Antibody variants against a GYD domain-containing protein

The target is a GYD domain-containing protein. Its binding site is a largely helical surface where acidic side chains surround a small hydrophobic patch, with a few strand residues alongside.

Target sequence: MSTQHTYRVIVRGTFDGLSPESRERLLAEVDAHGLTAMQFTTEGSLAYDRTLKHFSYRLVVVSDAADGEEMAAALAEDRVETALAGLGHGHGPLKSTVTDMDTMKINRRR

Starting antibody Fv: VH: QVQLQESGPGLVKPSQTLSLTCSFSGFSLSEYKEAVGWIRQPSGKGLEWLAHIDYDGDTNYNPSLKSRLTISKDTSKNQVSLKITSVTAADTAVYFCAHIRLYTYAFRYWGQGTLVTVSS VL: DIQMTQSTSSLSASVGDRVTITCRASQSISYRVNWYQQKPGKAVKLLIYYANNLWTGVPSRFSGSGSGTDYTLTISSLQQEDFATYFCQQAYSSPFTFGQGTKLEIK

The prefixes H: and L: mark the binder's heavy and light chains, unprefixed residues belong to the target, and numbering is sequential along each chain. All structures and outcomes here come from computation, not from laboratory measurement. Each candidate is made from and compared with the current lead, initially the starting design.

1. What does H:T104→D + L:N53→E do?

Prediction: Predicted affinity falls, and neither mutation is kept. H:T104 in CDR-H3 grazes M71, L75 and D78, while L:N53 in CDR-L2 hydrogen-bonds to R79. The candidate cannot be placed reliably. Added negative charge may suit this acidic surface poorly, but the two effects cannot be separated.

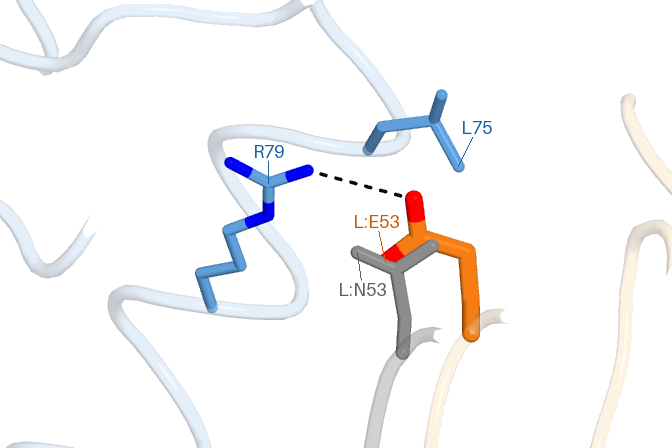
L:N53→E near L75 and R79, with the old side chain gray, the new one orange and target residues blue. The close-ups each come from a single predicted structure, whose polar contacts are dashed; a bond that most other predictions lack is treated as absent in the text.

2. How does L:Y31→L fare in CDR-L1?

Prediction: Predicted binding is essentially unchanged, so tyrosine stays. It hydrogen-bonds to Q4 and rests against it. Those contacts may be dispensable, although the leucine variant's pose is uncertain.

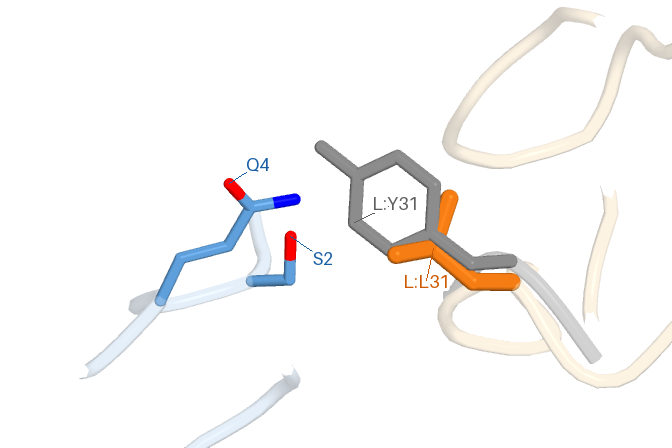
L:Y31→L beside S2 and Q4.

3. What follows from L:W55→F in CDR-L2?

Prediction: Predicted affinity rises, making this the current lead. Tryptophan brushes D78 and T82, phenylalanine only T82. Elsewhere, H:R101 gains a salt bridge to D78, and L:Y31 loses its hydrogen bond to Q4. The smaller ring may help indirectly, by letting the arginine approach the helix.

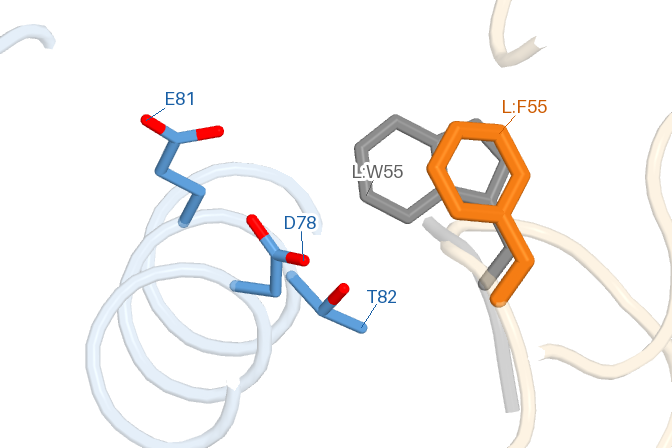
L:W55→F with D78, E81 and T82.

4. What is the effect of H:Y103→W + L:Y50→N?

Prediction: The pair is predicted to destabilize the complex severely and is dropped. H:Y103 in CDR-H3 lies against E70, M71 and A74. L:Y50 in CDR-L2 nestles among S63, D67, M71 and L75, hydrogen-bonding to D67 and the D64 backbone. No dependable pose emerges, so tryptophan's bulk, the loss of the L:Y50 ring, or both could be responsible.

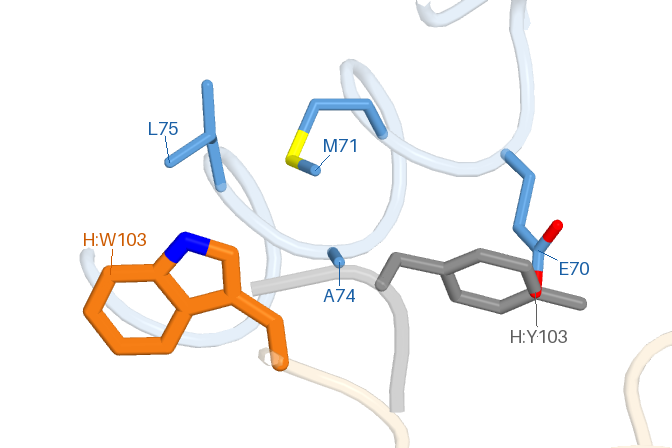
H:Y103→W with E70, M71, A74 and L75.

5. How does H:R108→N + L:Y31→N compare?

Prediction: It underperforms badly in silico and is set aside. H:R108 in CDR-H3 forms salt bridges with D78 and E81, while L:Y31 touches Q4 and now hydrogen-bonds to S2. The new contacts are uncertain. Since L:Y31 tolerates leucine, losing the arginine's charge is the likelier cause, though it is not isolated.

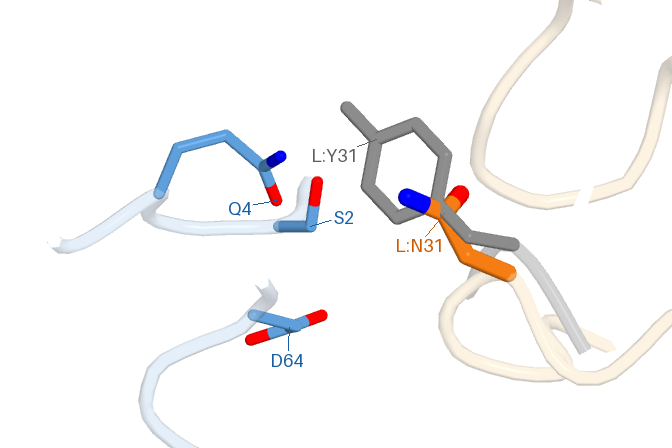
L:Y31→N near S2, Q4 and D64.

6. What happens with L:Y50→M?

Prediction: Predicted affinity falls sharply, so the current lead stands. The model finds no convincing arrangement for this complex. Methionine is hydrophobic enough for M71 and L75, but probably cannot replace tyrosine's flat ring and its hydrogen bonds to D64 and D67.

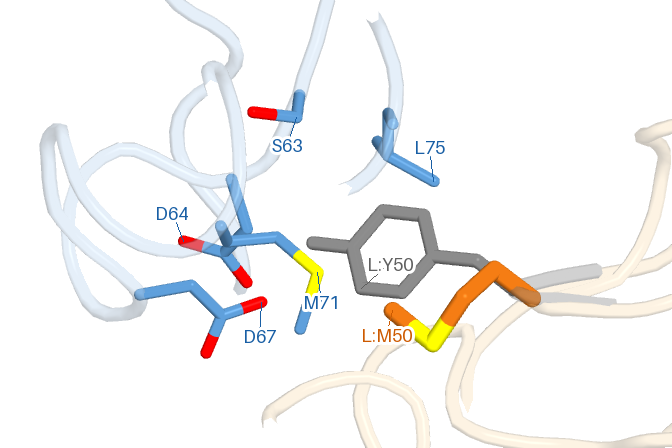
L:Y50→M among S63, D64, D67, M71 and L75.

7. What does L:Y31→S do?

Prediction: The mutation is predicted to be harmless, but is not adopted. Tyrosine reaches S2 and Q4, whereas the short serine makes no lasting target contact. This suggests that these contacts contribute little.

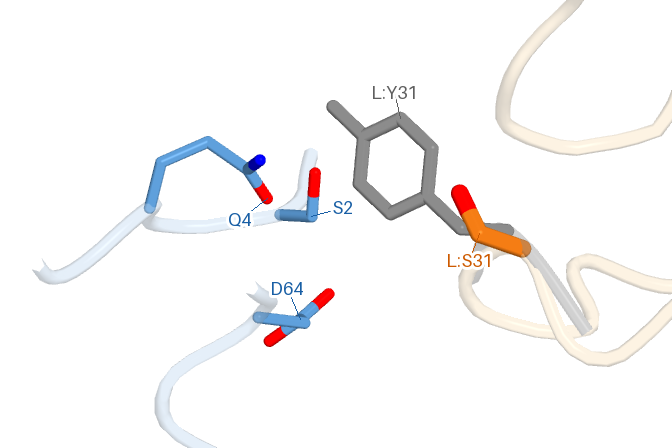
L:Y31→S beside S2, Q4 and D64.

8. How does L:T56→Q fare in CDR-L2?

Prediction: Modelled affinity holds about level, and threonine stays. Both side chains sit against T82, but only threonine hydrogen-bonds to it. The bond appears to be worth little, as is common where water can substitute.

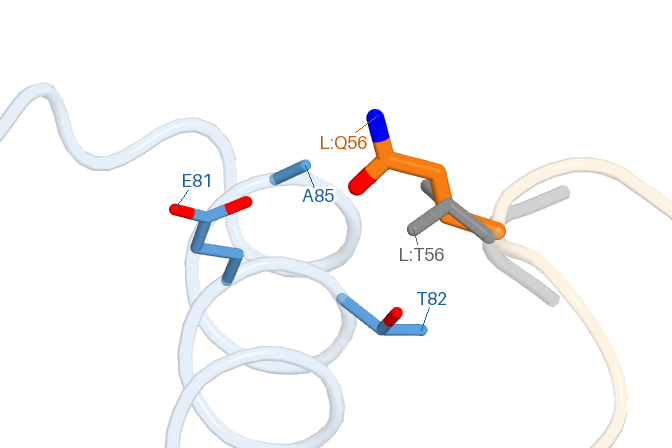
L:T56→Q with E81, T82 and A85.

9. What follows from H:K33→R in CDR-H1?

Prediction: This mutation is predicted to stabilize the complex greatly and joins the current lead. Lysine forms a salt bridge with E77. Arginine keeps it, adds one to D78 and lies against A74. The charge is the same, so the gain probably comes from the broad guanidinium group spanning neighboring carboxylates.

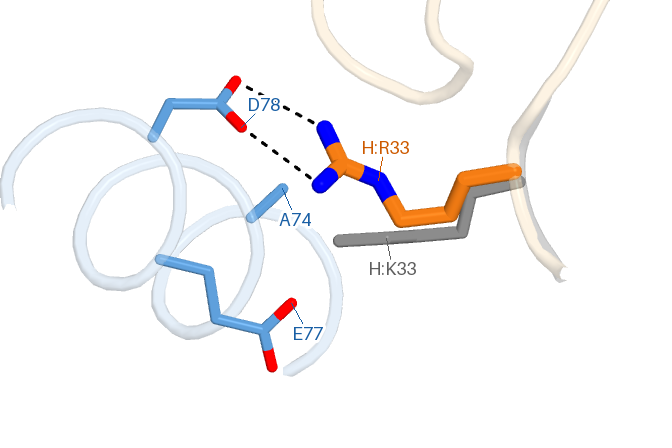
H:K33→R with A74, E77 and D78.

10. What is the effect of L:R32→K + L:F55→N?

Prediction: Predicted binding is about the same, and neither is carried forward. L:R32 in CDR-L1 pairs with D67, while lysine reaches both D64 and D67. Asparagine gives up phenylalanine's glancing contact with T82. The salt bridges from H:R33 to E77 and H:R108 to D78 disappear, as does the hydrogen bond from L:Y50 to D67. Gains and losses may offset each other, though the contacts alone do not explain the tie.

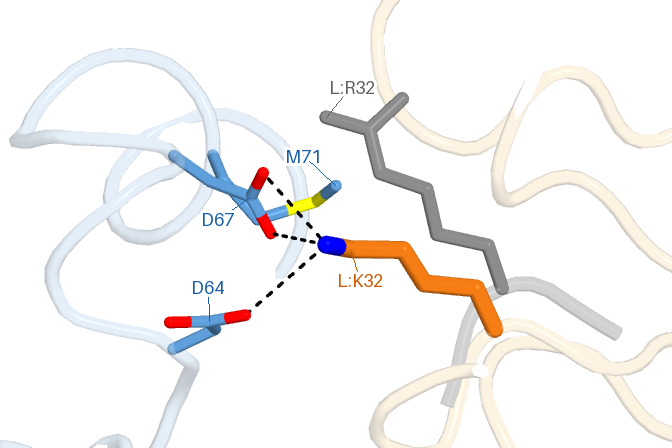
L:R32→K near D64, D67 and M71.

11. How does H:Y103→P + L:S30→G compare?

Prediction: It outperforms the current lead in silico and replaces it. Proline keeps tyrosine's contacts with M71 and A74 but leaves E70. Glycine, in CDR-L1, loses serine's hydrogen bond to D64 and only skims that residue. Meanwhile, L:Y31 regains its bond to Q4 and settles against D64, and L:Y50 gains packing against D67. Glycine may let its loop fit more closely, but this candidate alone cannot assign credit.

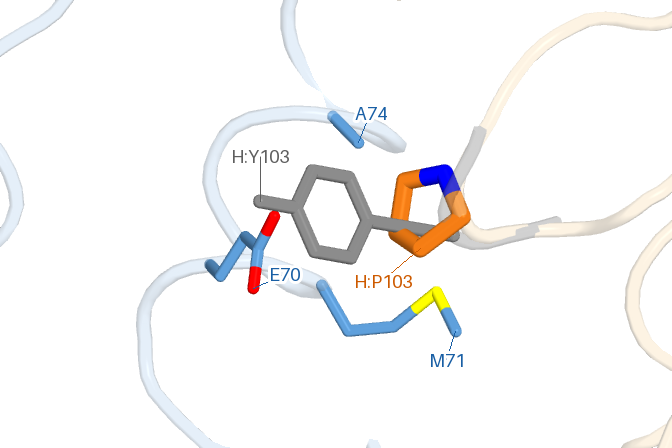
H:Y103→P with E70, M71 and A74.

12. What happens with H:R33→I + H:R108→N?

Prediction: Predicted binding is greatly reduced, so both arginines stay. H:R33 engages A74, E77 and D78, and H:R108 now pairs with E81. The candidate has no trustworthy pose, but removing two positive charges plausibly weakens its attraction to the acidic helix. Each mutation's share is unknown.

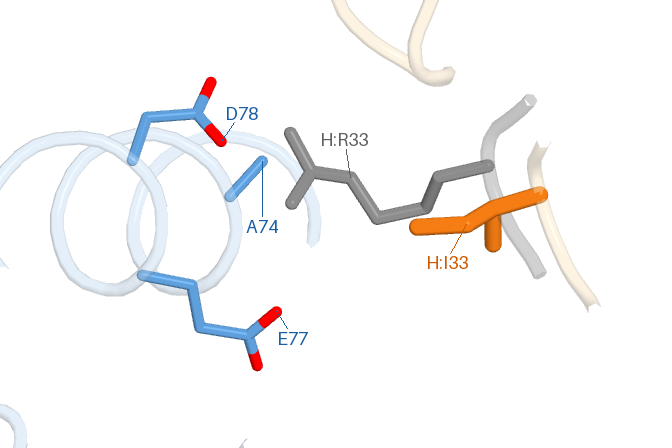
H:R33→I laid onto the earlier design's pose, with A74, E77 and D78.

13. What does L:Y50→F do?

Prediction: The change is predicted to be very harmful and is rejected. Phenylalanine still meets S63, M71 and L75, but loses the packing against D67 and the hydrogen bonds to D67 and the D64 backbone. Only the hydroxyl is removed, which strongly suggests that its bonds anchor this region.

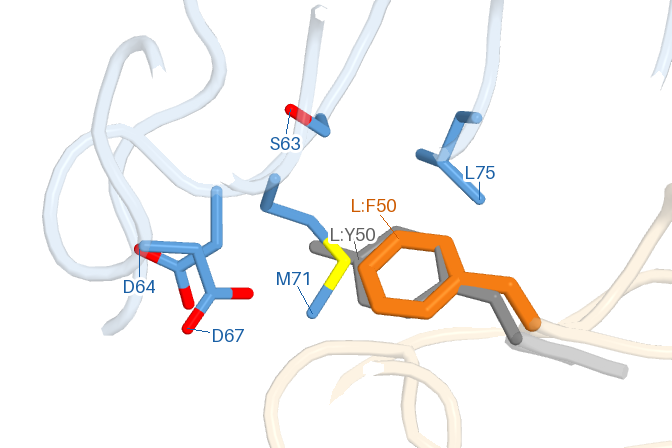
L:Y50→F among S63, D64, D67, M71 and L75.

14. What follows from the reversal H:P103→Y?

Prediction: Predicted affinity hardly moves, and proline stays. Tyrosine recovers the E70 contact, and both residues cover M71 and A74. Their near equivalence points to L:S30→G as the likely source of the gain in candidate 11.

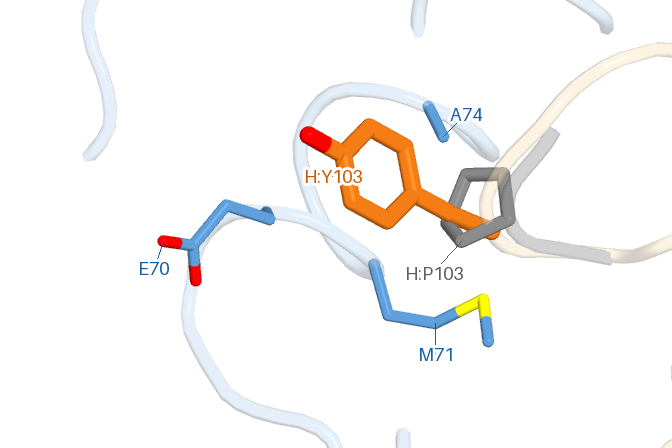
H:P103→Y with E70, M71 and A74.

15. How does H:R33→Y fare?

Prediction: Predicted affinity falls steeply, so arginine is retained. Tyrosine merely brushes E70, abandoning A74 and the salt bridges to E77 and D78. L:T56 also loses its hydrogen bond to T82. A neutral ring appears to be a poor substitute for a cation facing these acids.

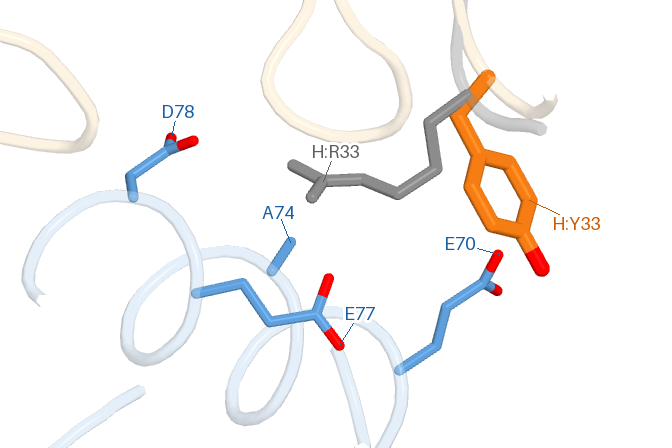
H:R33→Y near E70, A74, E77 and D78.

16. What is the effect of L:N53→Y?

Prediction: It roughly ties with the current lead in silico and is not kept. Asparagine's hydrogen bond to R79 gives way to ring packing against L75 and R79. Either the exchange is even, or neither interaction matters much.

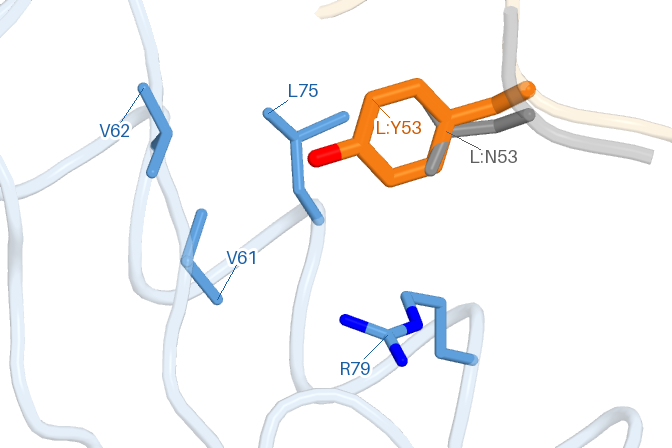
L:N53→Y with V61, V62, L75 and R79.

17. What happens with L:N53→A?

Prediction: Predicted binding is again about unchanged, and asparagine stays. Alanine loses the R79 bond and forms no persistent contact in return, suggesting that this position adds little.

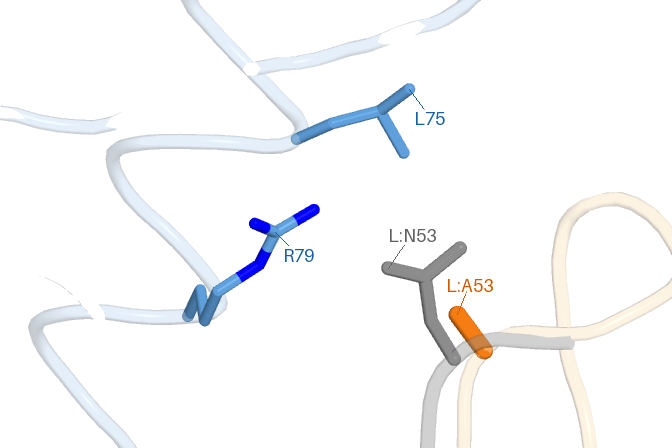
L:N53→A beside L75 and R79.

18. How does L:Y50→E compare?

Prediction: It is predicted to destabilize the complex strongly and is discarded. Glutamate retains packing only against M71, loses tyrosine's hydrogen bonds and brings a negative charge close to D67, probably repelling it. The bonds from L:Y31 to Q4 and L:N53 to R79 also vanish. New contacts from H:P103 to E70, L:R32 to M71 and L:Y49 to D78, the last a hydrogen bond, do not compensate.

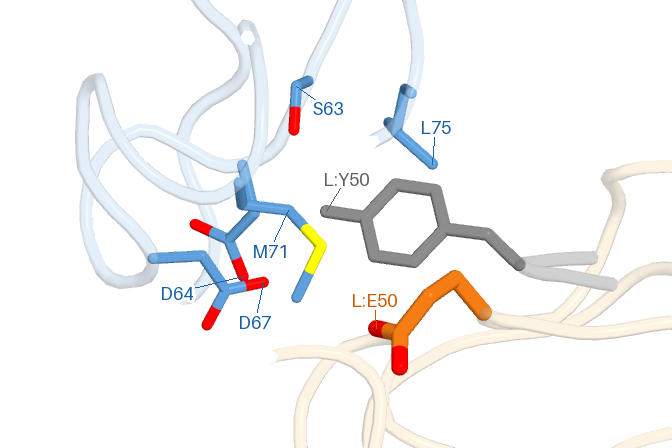
L:Y50→E among S63, D64, D67, M71 and L75.

The best design overall is candidate 11, which carries H:K33→R + H:Y103→P + L:S30→G + L:W55→F. It far outperforms the start in silico, and its interface is modelled with confidence.

Final sequence: VH: QVQLQESGPGLVKPSQTLSLTCSFSGFSLSEYREAVGWIRQPSGKGLEWLAHIDYDGDTNYNPSLKSRLTISKDTSKNQVSLKITSVTAADTAVYFCAHIRLPTYAFRYWGQGTLVTVSS VL: DIQMTQSTSSLSASVGDRVTITCRASQSIGYRVNWYQQKPGKAVKLLIYYANNLFTGVPSRFSGSGSGTDYTLTISSLQQEDFATYFCQQAYSSPFTFGQGTKLEIK

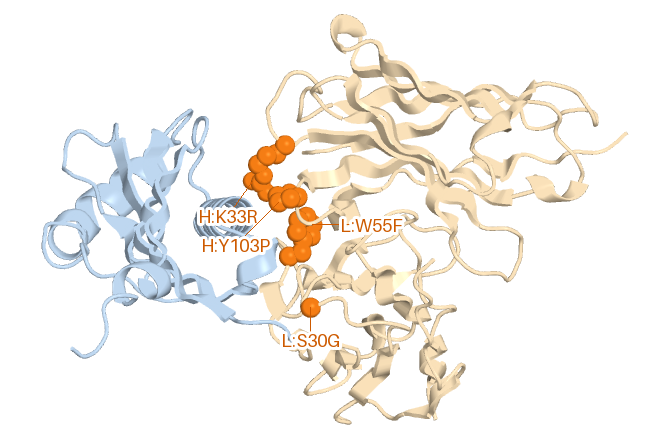
The whole final complex, with the target pale blue, the binder pale orange and side chains that differ from the start as orange spheres.

Against this target, the predictions favor positive side chains along the acidic helix. Arginine at H:33 spans E77 and D78 and does much better than lysine or tyrosine. H:R101 pairs with D78 and E81, H:R108 with E81 and L:R32 with D67, although none of these three is tested alone. The other clear preference is tyrosine at L:50, with its ring against M71 and L75 and its hydroxyl bonded to D67 and the D64 backbone.

Around these anchors, proline or tyrosine at H:103 covers M71 and A74, and the framework residue L:Y49 rests on L75 and D78. The predictions prefer phenylalanine to tryptophan at L:55, and probably glycine to serine at L:30, while L:31, L:53 and L:56 tolerate the single substitutions tried. They argue against replacing L:Y50, even with phenylalanine, removing the heavy chain's interface charges, or placing acidic side chains beside the target's own.